The starting design is a 94-residue minibinder against an Actinomycetes protein classed among sortase and related acyltransferases. Its fourth strand pairs with a target strand, while its first helix lays hydrophobic side chains along a target helix.

Target sequence, possibly a single domain: MYVHPDARGRGIARALLEALIDSTEAAGIWTIQSGVFPENTASLALHRGLGFREIGLRERIGRHRGTWRDVVLIERRSRTVGRDA

Starting binder: EYSITFKDDDDNVLFTIVLEEPEDPEDDDSNPTIIIYDEDGDVILQIFGISSEEAEDFMINLAEVILDTFKEFGVSVTSAVFKDENGNIIKDFL

The predicted pose of the binder on its target:
Amino acid sequence: MYVHPDARGRGIARALLEALIDSTEAAGIWTIQSGVFPENTASLALHRGLGFREIGLRERIGRHRGTWRDVVLIERRSRTVGRDA
Amino acid sequence: EYSITFKDDDDNVLFTIVLEEPEDPEDDDSNPTIIIYDEDGDVILQIFGISSEEAEDFMINLAEVILDTFKEFGVSVTSAVFKDENGNIIKDFL
């Protein structure tokens, strides 16, 4: 019997990312990025729903469990920080 | 080298925040990068454009917000420790 207490609920992932974004703005950070595996469509959708846009696909740039993986580069610009400051 | 690691009761890593200093600080464009990893070791977020001066305070703020979120969702966090480049504990959030 195995139990993994890691919370994979999409509610907590969204809440964490929202909280991280809010922290970046409070700390004066005007841009944030992420690298997401293309097959991780849930993460891509979550990030897109929070204002990230796709910059491009980076071919075989990340290694994960011994396999070179493509990574989708995404970016979110703050709507409040980094504006004519 | 600066890092904040969040762990549960079983010593599983829940989240990791890493401050990646530029290897060559003589590079005028070298701001530090903050990288956040999820429990699967996948990158969740890379934060650019923060000054070296603001990076520590920002990481501390991130950790506090993450802890509040974990608590809100009932996730048990038994370790949340900020360490400097030498491995010294800068802050224990618990």
């Amino acid at each position: 019997m195995y139990v993994h207490p890691d919370a994979r609920g999409r509610g907590i992932a969204r809440a964490l990312l929202e909280a991280l974004i809010d922290s970046t703005e409070a700390a004066g950070i005007w841009t944030i990025q992420s690298g997401v595996f293309p097959e991780n469509t849930a993460s891509l959708a979550l990030h897109r729903g929070l204002g990230f846009r796709e910059i491009g696909l980076r071919e075989r740039i990340g290694r994960h469990r011994g396999t070179w993986r493509d990574v989708v580069l995404i970016e979110r610009r703050s709507r409040t920080v980094g504006r004519d400051a | 080298e600066y890092s904040i690691t969040f762990k549960d009761d079983d010593d599983n890593v829940l989240f990791t925040i890493v401050l990646e200093e530029p290897e060559d600080p003589e590079d005028d464009d070298s701001n530090p990068t903050i990288i956040i990893y999820d429990e699967d070791g996948d990158v969740i977020l890379q934060i650019f454009g923060i000054s070296s001066e603001e990076a520590e305070d920002f990481m501390i703020n991130l950790a506090e917000v993450i802890l509040d979120t974990f608590k809100e969702f009932g996730v048990s966090v038994t370790s949340a420790v900020f360490k400097d480049e030498n491995g010294n504990i800068i802050k224990d959030f618990l």

All structures and outcomes here are computed predictions, with no experimental testing. Each mutation is in the binder, and each trial is compared with the parent sequence, meaning the best design so far.

Trial 1 is p.Val43Glu, in the loop before the fourth strand, where valine only grazes target Ser34 and Gly35. The variant ranks better and becomes the parent sequence. Glutamate rests against target Ser34 and adds hydrogen bonds involving it and the Gly35 backbone, probably anchoring the loop.

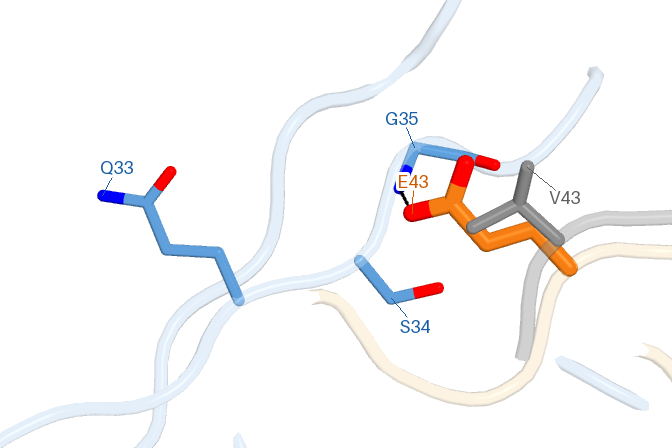
p.Val43Glu beside target Ser34 and Gly35, with the old side chain gray, the new one orange and target residues blue. Here and below, any dashes link polar atoms that lie close in one sampled model; a bond that most other predictions lack is treated as absent in the text.

Trial 2, p.Glu43Thr, replaces that new partner of target Ser34 and Gly35. It comes out behind in the prediction. Threonine only brushes both residues, apparently too short to keep the hydrogen bonds.

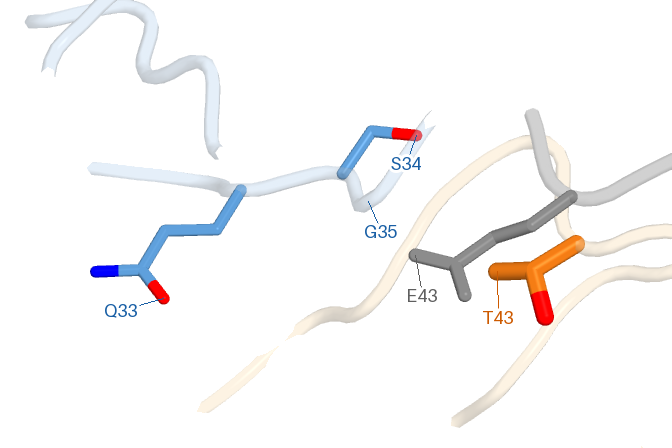
p.Glu43Thr beside target Ser34 and Gly35.

Trial 3 combines p.Leu45Ser and p.Phe58Thr. The fourth-strand leucine sits against target Leu17, Leu20, Ile32 and Phe52, and the helical phenylalanine covers target Ser23, Thr24, Ala27 and Ile29. The result is a far poorer predicted binder, with no reliable placement on the target. Losing two large hydrophobic side chains is the likely cause, though their shares cannot be separated.

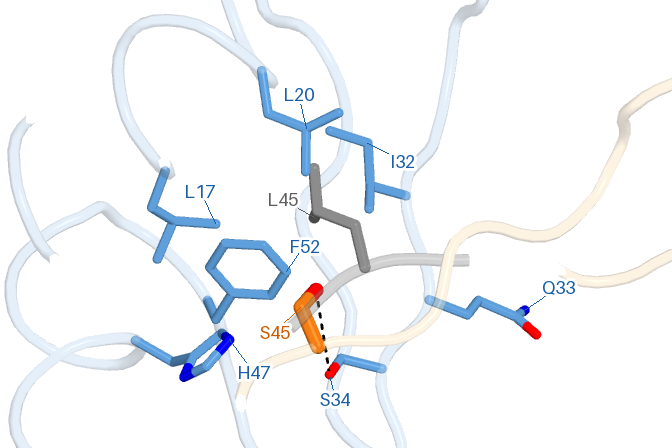
p.Leu45Ser among target Leu17, Leu20, Ile32 and Phe52.

Trial 4, p.Leu45Ile, changes only the leucine facing that hydrophobic patch. It ranks far worse. Of the four partners, isoleucine keeps just target Leu20. Binder Glu43 loses part of its hold and binder Phe15 leaves target Leu20, while binder Asp42 and Leu62 gain contacts with target His64 and Leu20, respectively. Branching next to the backbone probably fits this site badly.

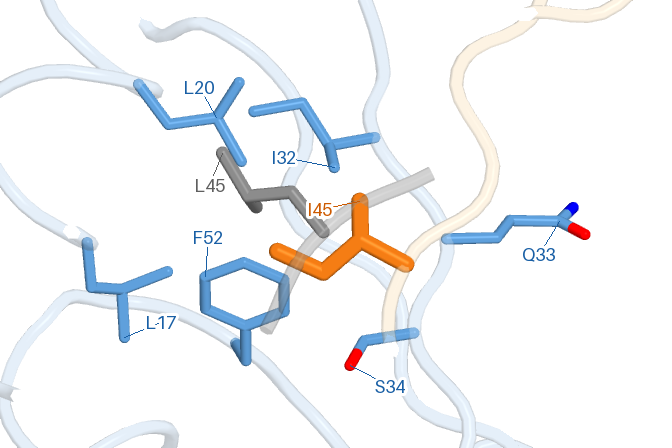
p.Leu45Ile among target Leu17, Leu20, Ile32 and Phe52.

Trial 5 makes p.Glu43Lys at the loop position bonded to target Ser34 and Gly35. It is inferior by the score. Lysine merely skims target Ser34, suggesting that length is not enough without a group that accepts hydrogen bonds.

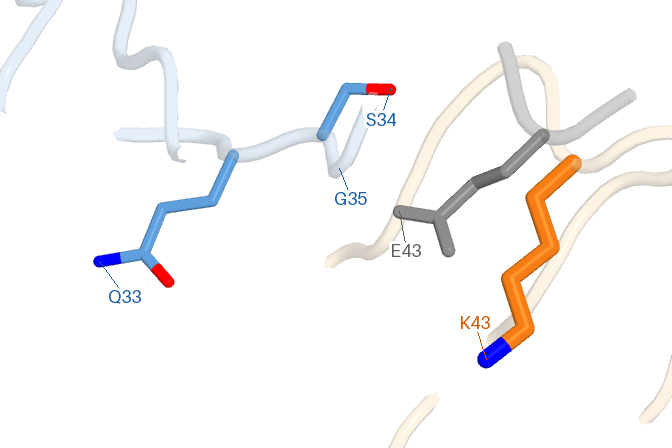
p.Glu43Lys beside target Ser34 and Gly35.

In trial 6, p.Glu43Asp replaces the same hydrogen-bonding glutamate. This ranks worse. Although binder Leu62 now meets target Leu20, aspartate makes only faint contact with target Ser34 and Gly35. The charge is unchanged, so glutamate's extra methylene seems to supply necessary reach.

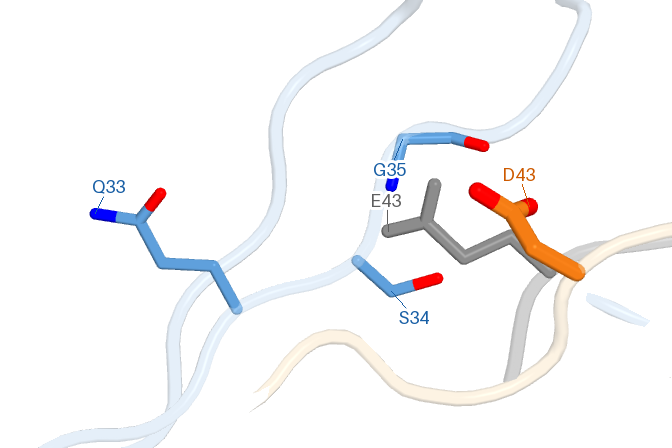
p.Glu43Asp beside target Ser34 and Gly35.

Trial 7 pairs p.Val65Tyr, at a helix position touching target Ala19, with p.Ser76Tyr, at a loop position without lasting target contact. The pair comes out behind in the prediction. Binder Tyr65 still meets target Ala19, Tyr76 finds no steady partner, and binder Leu62 gains contact with target Leu20. These contacts do not explain the decline.

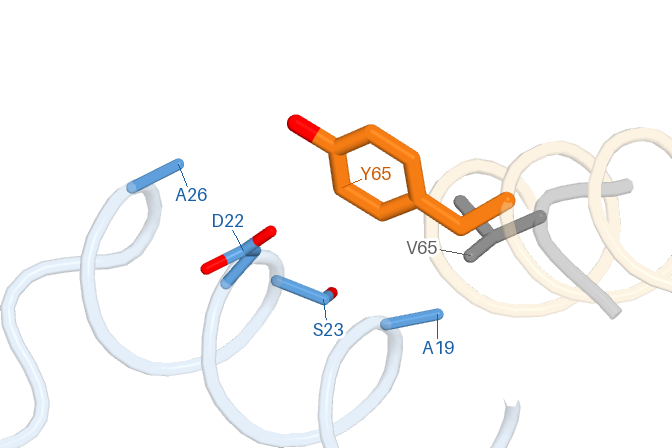
p.Val65Tyr near target Ala19 and Ser23.

Trial 8 is p.Phe48His, just past the fourth strand, where phenylalanine leans on target Gln33. The ranking is essentially unchanged, and the parent sequence keeps phenylalanine. Histidine hydrogen-bonds to target Gln33, and binder Gln46 also settles against it, so polar contact may roughly replace what the phenyl ring provides.

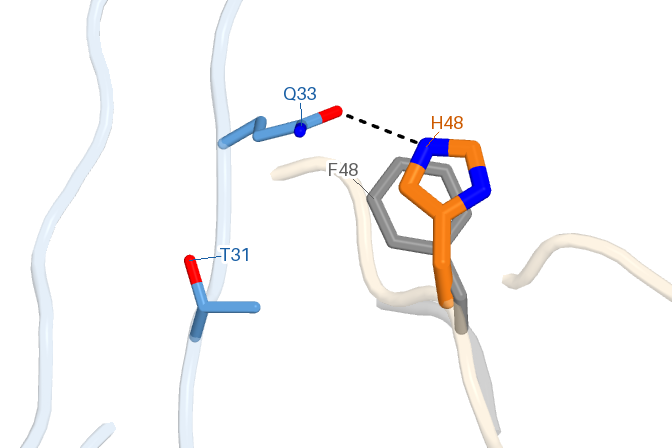
p.Phe48His near target Thr31 and Gln33.

Trial 9 brings p.Ile44Leu and p.Gln46Glu to the fourth strand. The isoleucine's backbone bonds to target Ser34 and His47, and the glutamine pairs backbone to backbone with target Gln33. This is a better predicted binder, and both mutations are carried forward. The same hydrogen bonds persist, leaving the gain unexplained, and neither mutation can be credited alone.

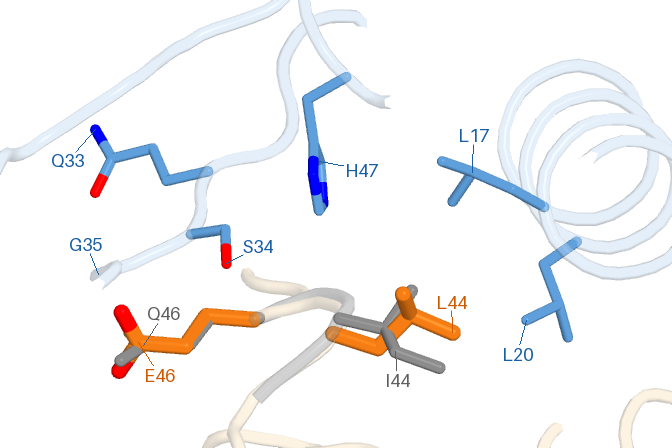
p.Ile44Leu and p.Gln46Glu near target Leu17, Gln33, Ser34 and His47.

Trial 10, p.Phe15Leu, alters a second-strand residue contacting target Met1, Leu16 and Leu20. It comes out ahead in the prediction and joins the parent sequence. Leucine has no persistent target contact, so the benefit may be indirect, perhaps through easier packing of its neighbours.

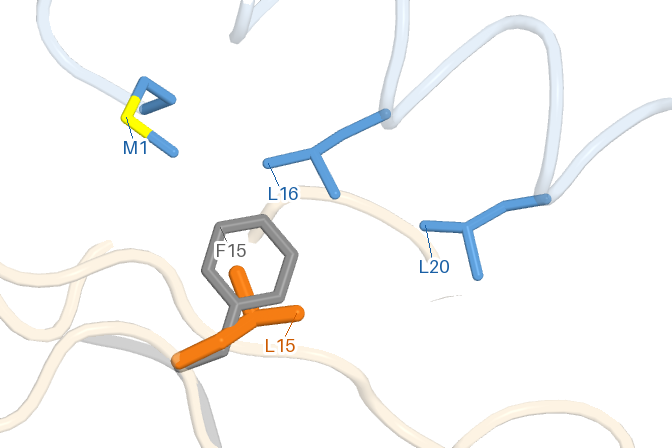
p.Phe15Leu near target Met1, Leu16 and Leu20.

Trial 11 applies p.Phe58Glu to the ring covering target Ser23, Thr24, Ala27 and Ile29. The design ranks worse. Glutamate hardly engages this surface, although binder Ile47 gains contact with target Ile29 and binder Asn61 bonds to target Ser23. A carboxylate is probably a poor substitute for a broad nonpolar face here.

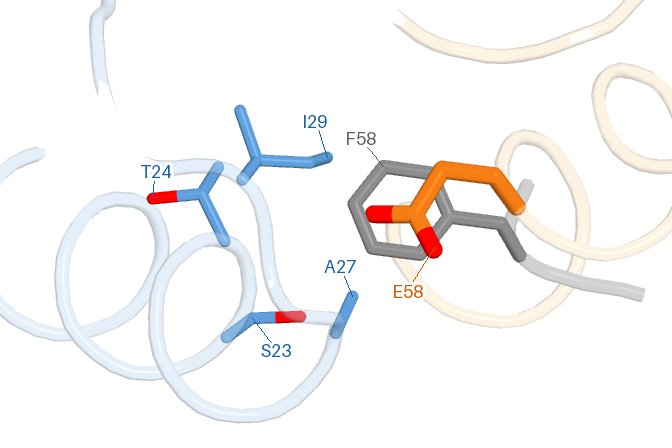
p.Phe58Glu by target Ser23, Thr24, Ala27 and Ile29.

Trial 12 combines p.Val18Ile, at a second-strand position with no steady target partner, and p.Val65Ala, where valine meets target Ala19. It is about level with the parent sequence, and neither mutation is kept. Binder Ile18 remains unengaged, while Ala65 lightly brushes target Ala19 and Ser23. The valine's contact therefore seems to matter little.

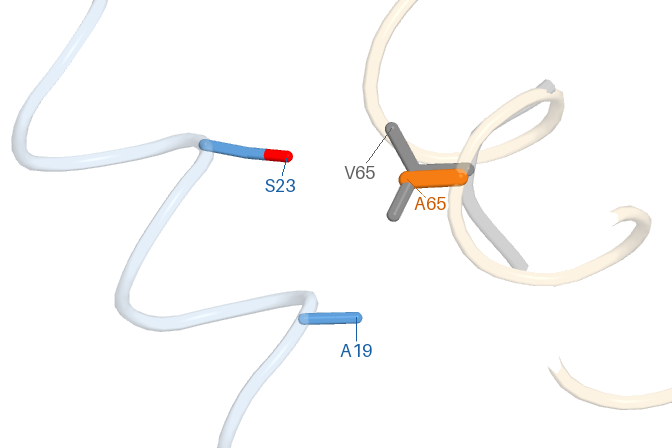
p.Val65Ala near target Ala19 and Ser23.

Trial 13 makes two helix mutations, p.Leu62Met and p.Glu72Arg. The leucine grazes target Leu20 and Ser23, and the glutamate has no stable target contact. Together they give a poorer predicted binder. Methionine settles on target Leu20, binder Ile47 meets target Ile29, and arginine stays free of the target. The added contacts leave the decline unexplained, and either mutation could be responsible.

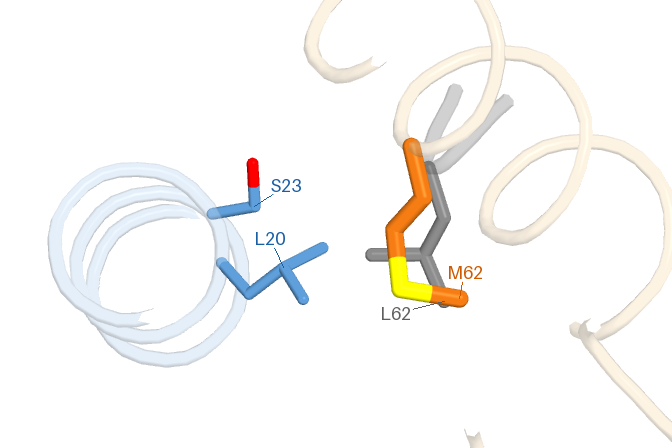
p.Leu62Met near target Leu20 and Ser23.

Trial 14 is p.Leu45Gln, at the leucine now lying against target Ile32 and Phe52. It is far inferior by the score. Glutamine instead touches target Leu20 and hydrogen-bonds to target His47. The binder shifts, bringing its Ile47 onto target Leu20 and detaching its Glu43 from target Ser34 and Gly35. A polar amide appears unable to hold leucine's nonpolar site.

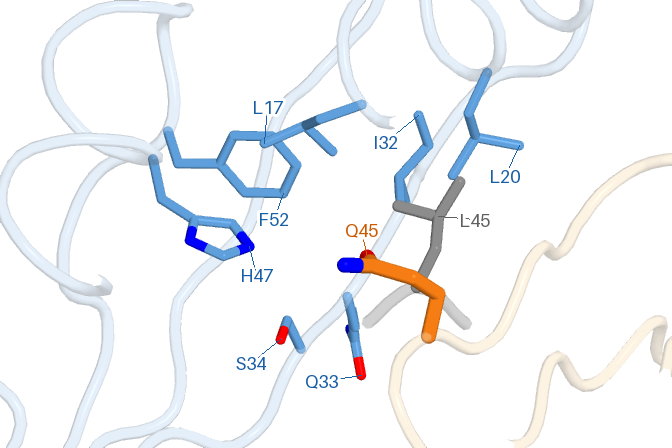
p.Leu45Gln among target Leu20, Ile32, His47 and Phe52.

Trial 15, p.Phe73Lys, changes a ring late in the helix that covers target Gly11, Ile12 and Ala15. It ranks worse. Lysine retains the latter two contacts but loses the glycine, whose exposed backbone probably suits a flat ring better than a flexible, charged chain.

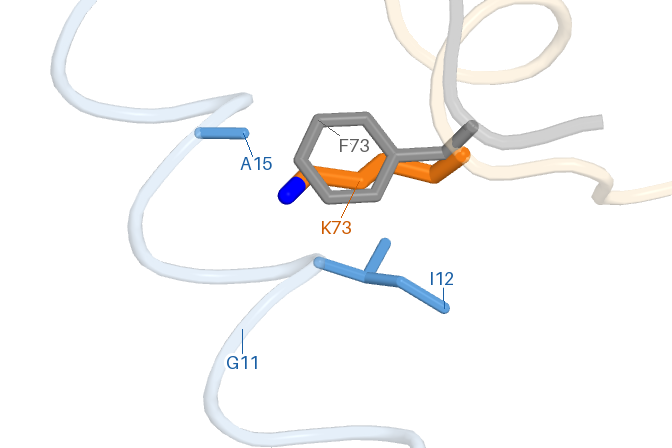
p.Phe73Lys by target Gly11, Ile12 and Ala15.

Trial 16 introduces p.Ile36Lys in the third strand, where isoleucine rests on target Leu20. It comes out far behind in the prediction. Lysine keeps no steady target contact and the binder moves, its Glu43 leaving target Ser34 and Gly35 for target Ser43. Binder Asp42 and Leu44 also pick up target Phe37 and Gly35, respectively. The cost of burying a charge likely drives this rearrangement.

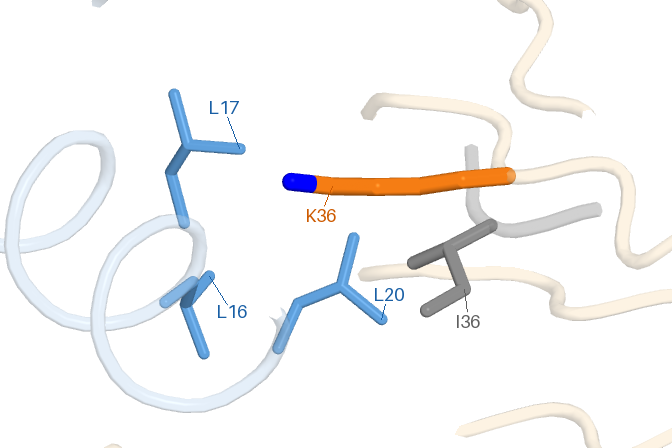
p.Ile36Lys near target Leu16, Leu17 and Leu20.

Trial 17 combines p.Ile36Leu and p.Leu62Pro, where the isoleucine contacts target Leu20 and the leucine skims target Leu20 and Ser23. The variant ranks far worse. Binder Leu36 still sits on target Leu20, proline grazes it, and binder Ile47 gains target Ile29. Proline plausibly disrupts the helix, since it lacks a backbone amide hydrogen, but its effect is not isolated.

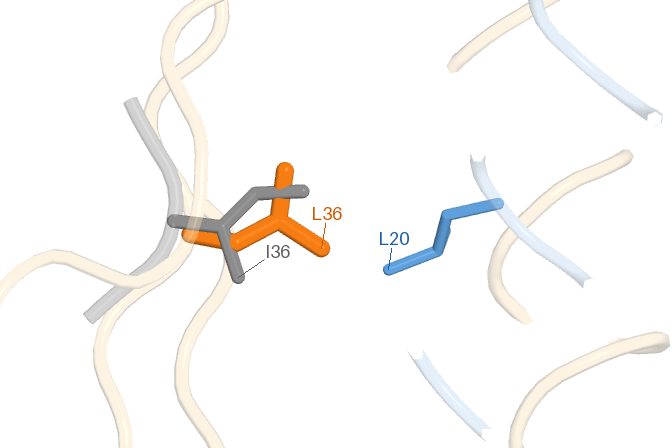
p.Ile36Leu beside target Leu20.

The best design overall comes from trial 10 and carries p.Phe15Leu, p.Val43Glu, p.Ile44Leu and p.Gln46Glu. It is a far better predicted binder than the starting design, with a confidently modelled interface.

Final binder: EYSITFKDDDDNVLLTIVLEEPEDPEDDDSNPTIIIYDEDGDELLEIFGISSEEAEDFMINLAEVILDTFKEFGVSVTSAVFKDENGNIIKDFL

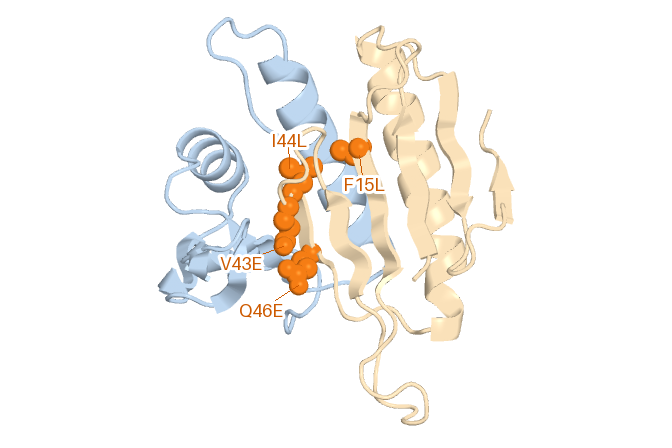
The final complex, with the target pale blue, the binder pale orange and the mutated side chains as orange spheres.

Against this target, the predictions favor a hydrogen-bonded strand supported by well-fitted hydrophobic side chains. Binder position 43 wants glutamate to reach target Ser34 and Gly35, with valine, threonine, lysine and aspartate all ranking lower. Binder Leu44 and Glu46, favored as a pair, keep the strand's backbone bonds, and Leu44 also touches target Leu17. Binder position 45 prefers leucine against target Ile32 and Phe52, and position 36 suits isoleucine against target Leu20. On the binder helix, Phe58 covers target Ser23, Thr24, Ala27 and Ile29, Phe73 covers target Gly11, Ile12 and Ala15, and Ile66, Thr69 and Phe70 gather around target Leu16.

Binder position 15 does better with leucine than phenylalanine, while 48 tolerates histidine and 65 appears to tolerate alanine. The predictions argue against polar or beta-branched residues at 45, lysine at 36 or 73, glutamate at 58 and, probably, proline within the helix.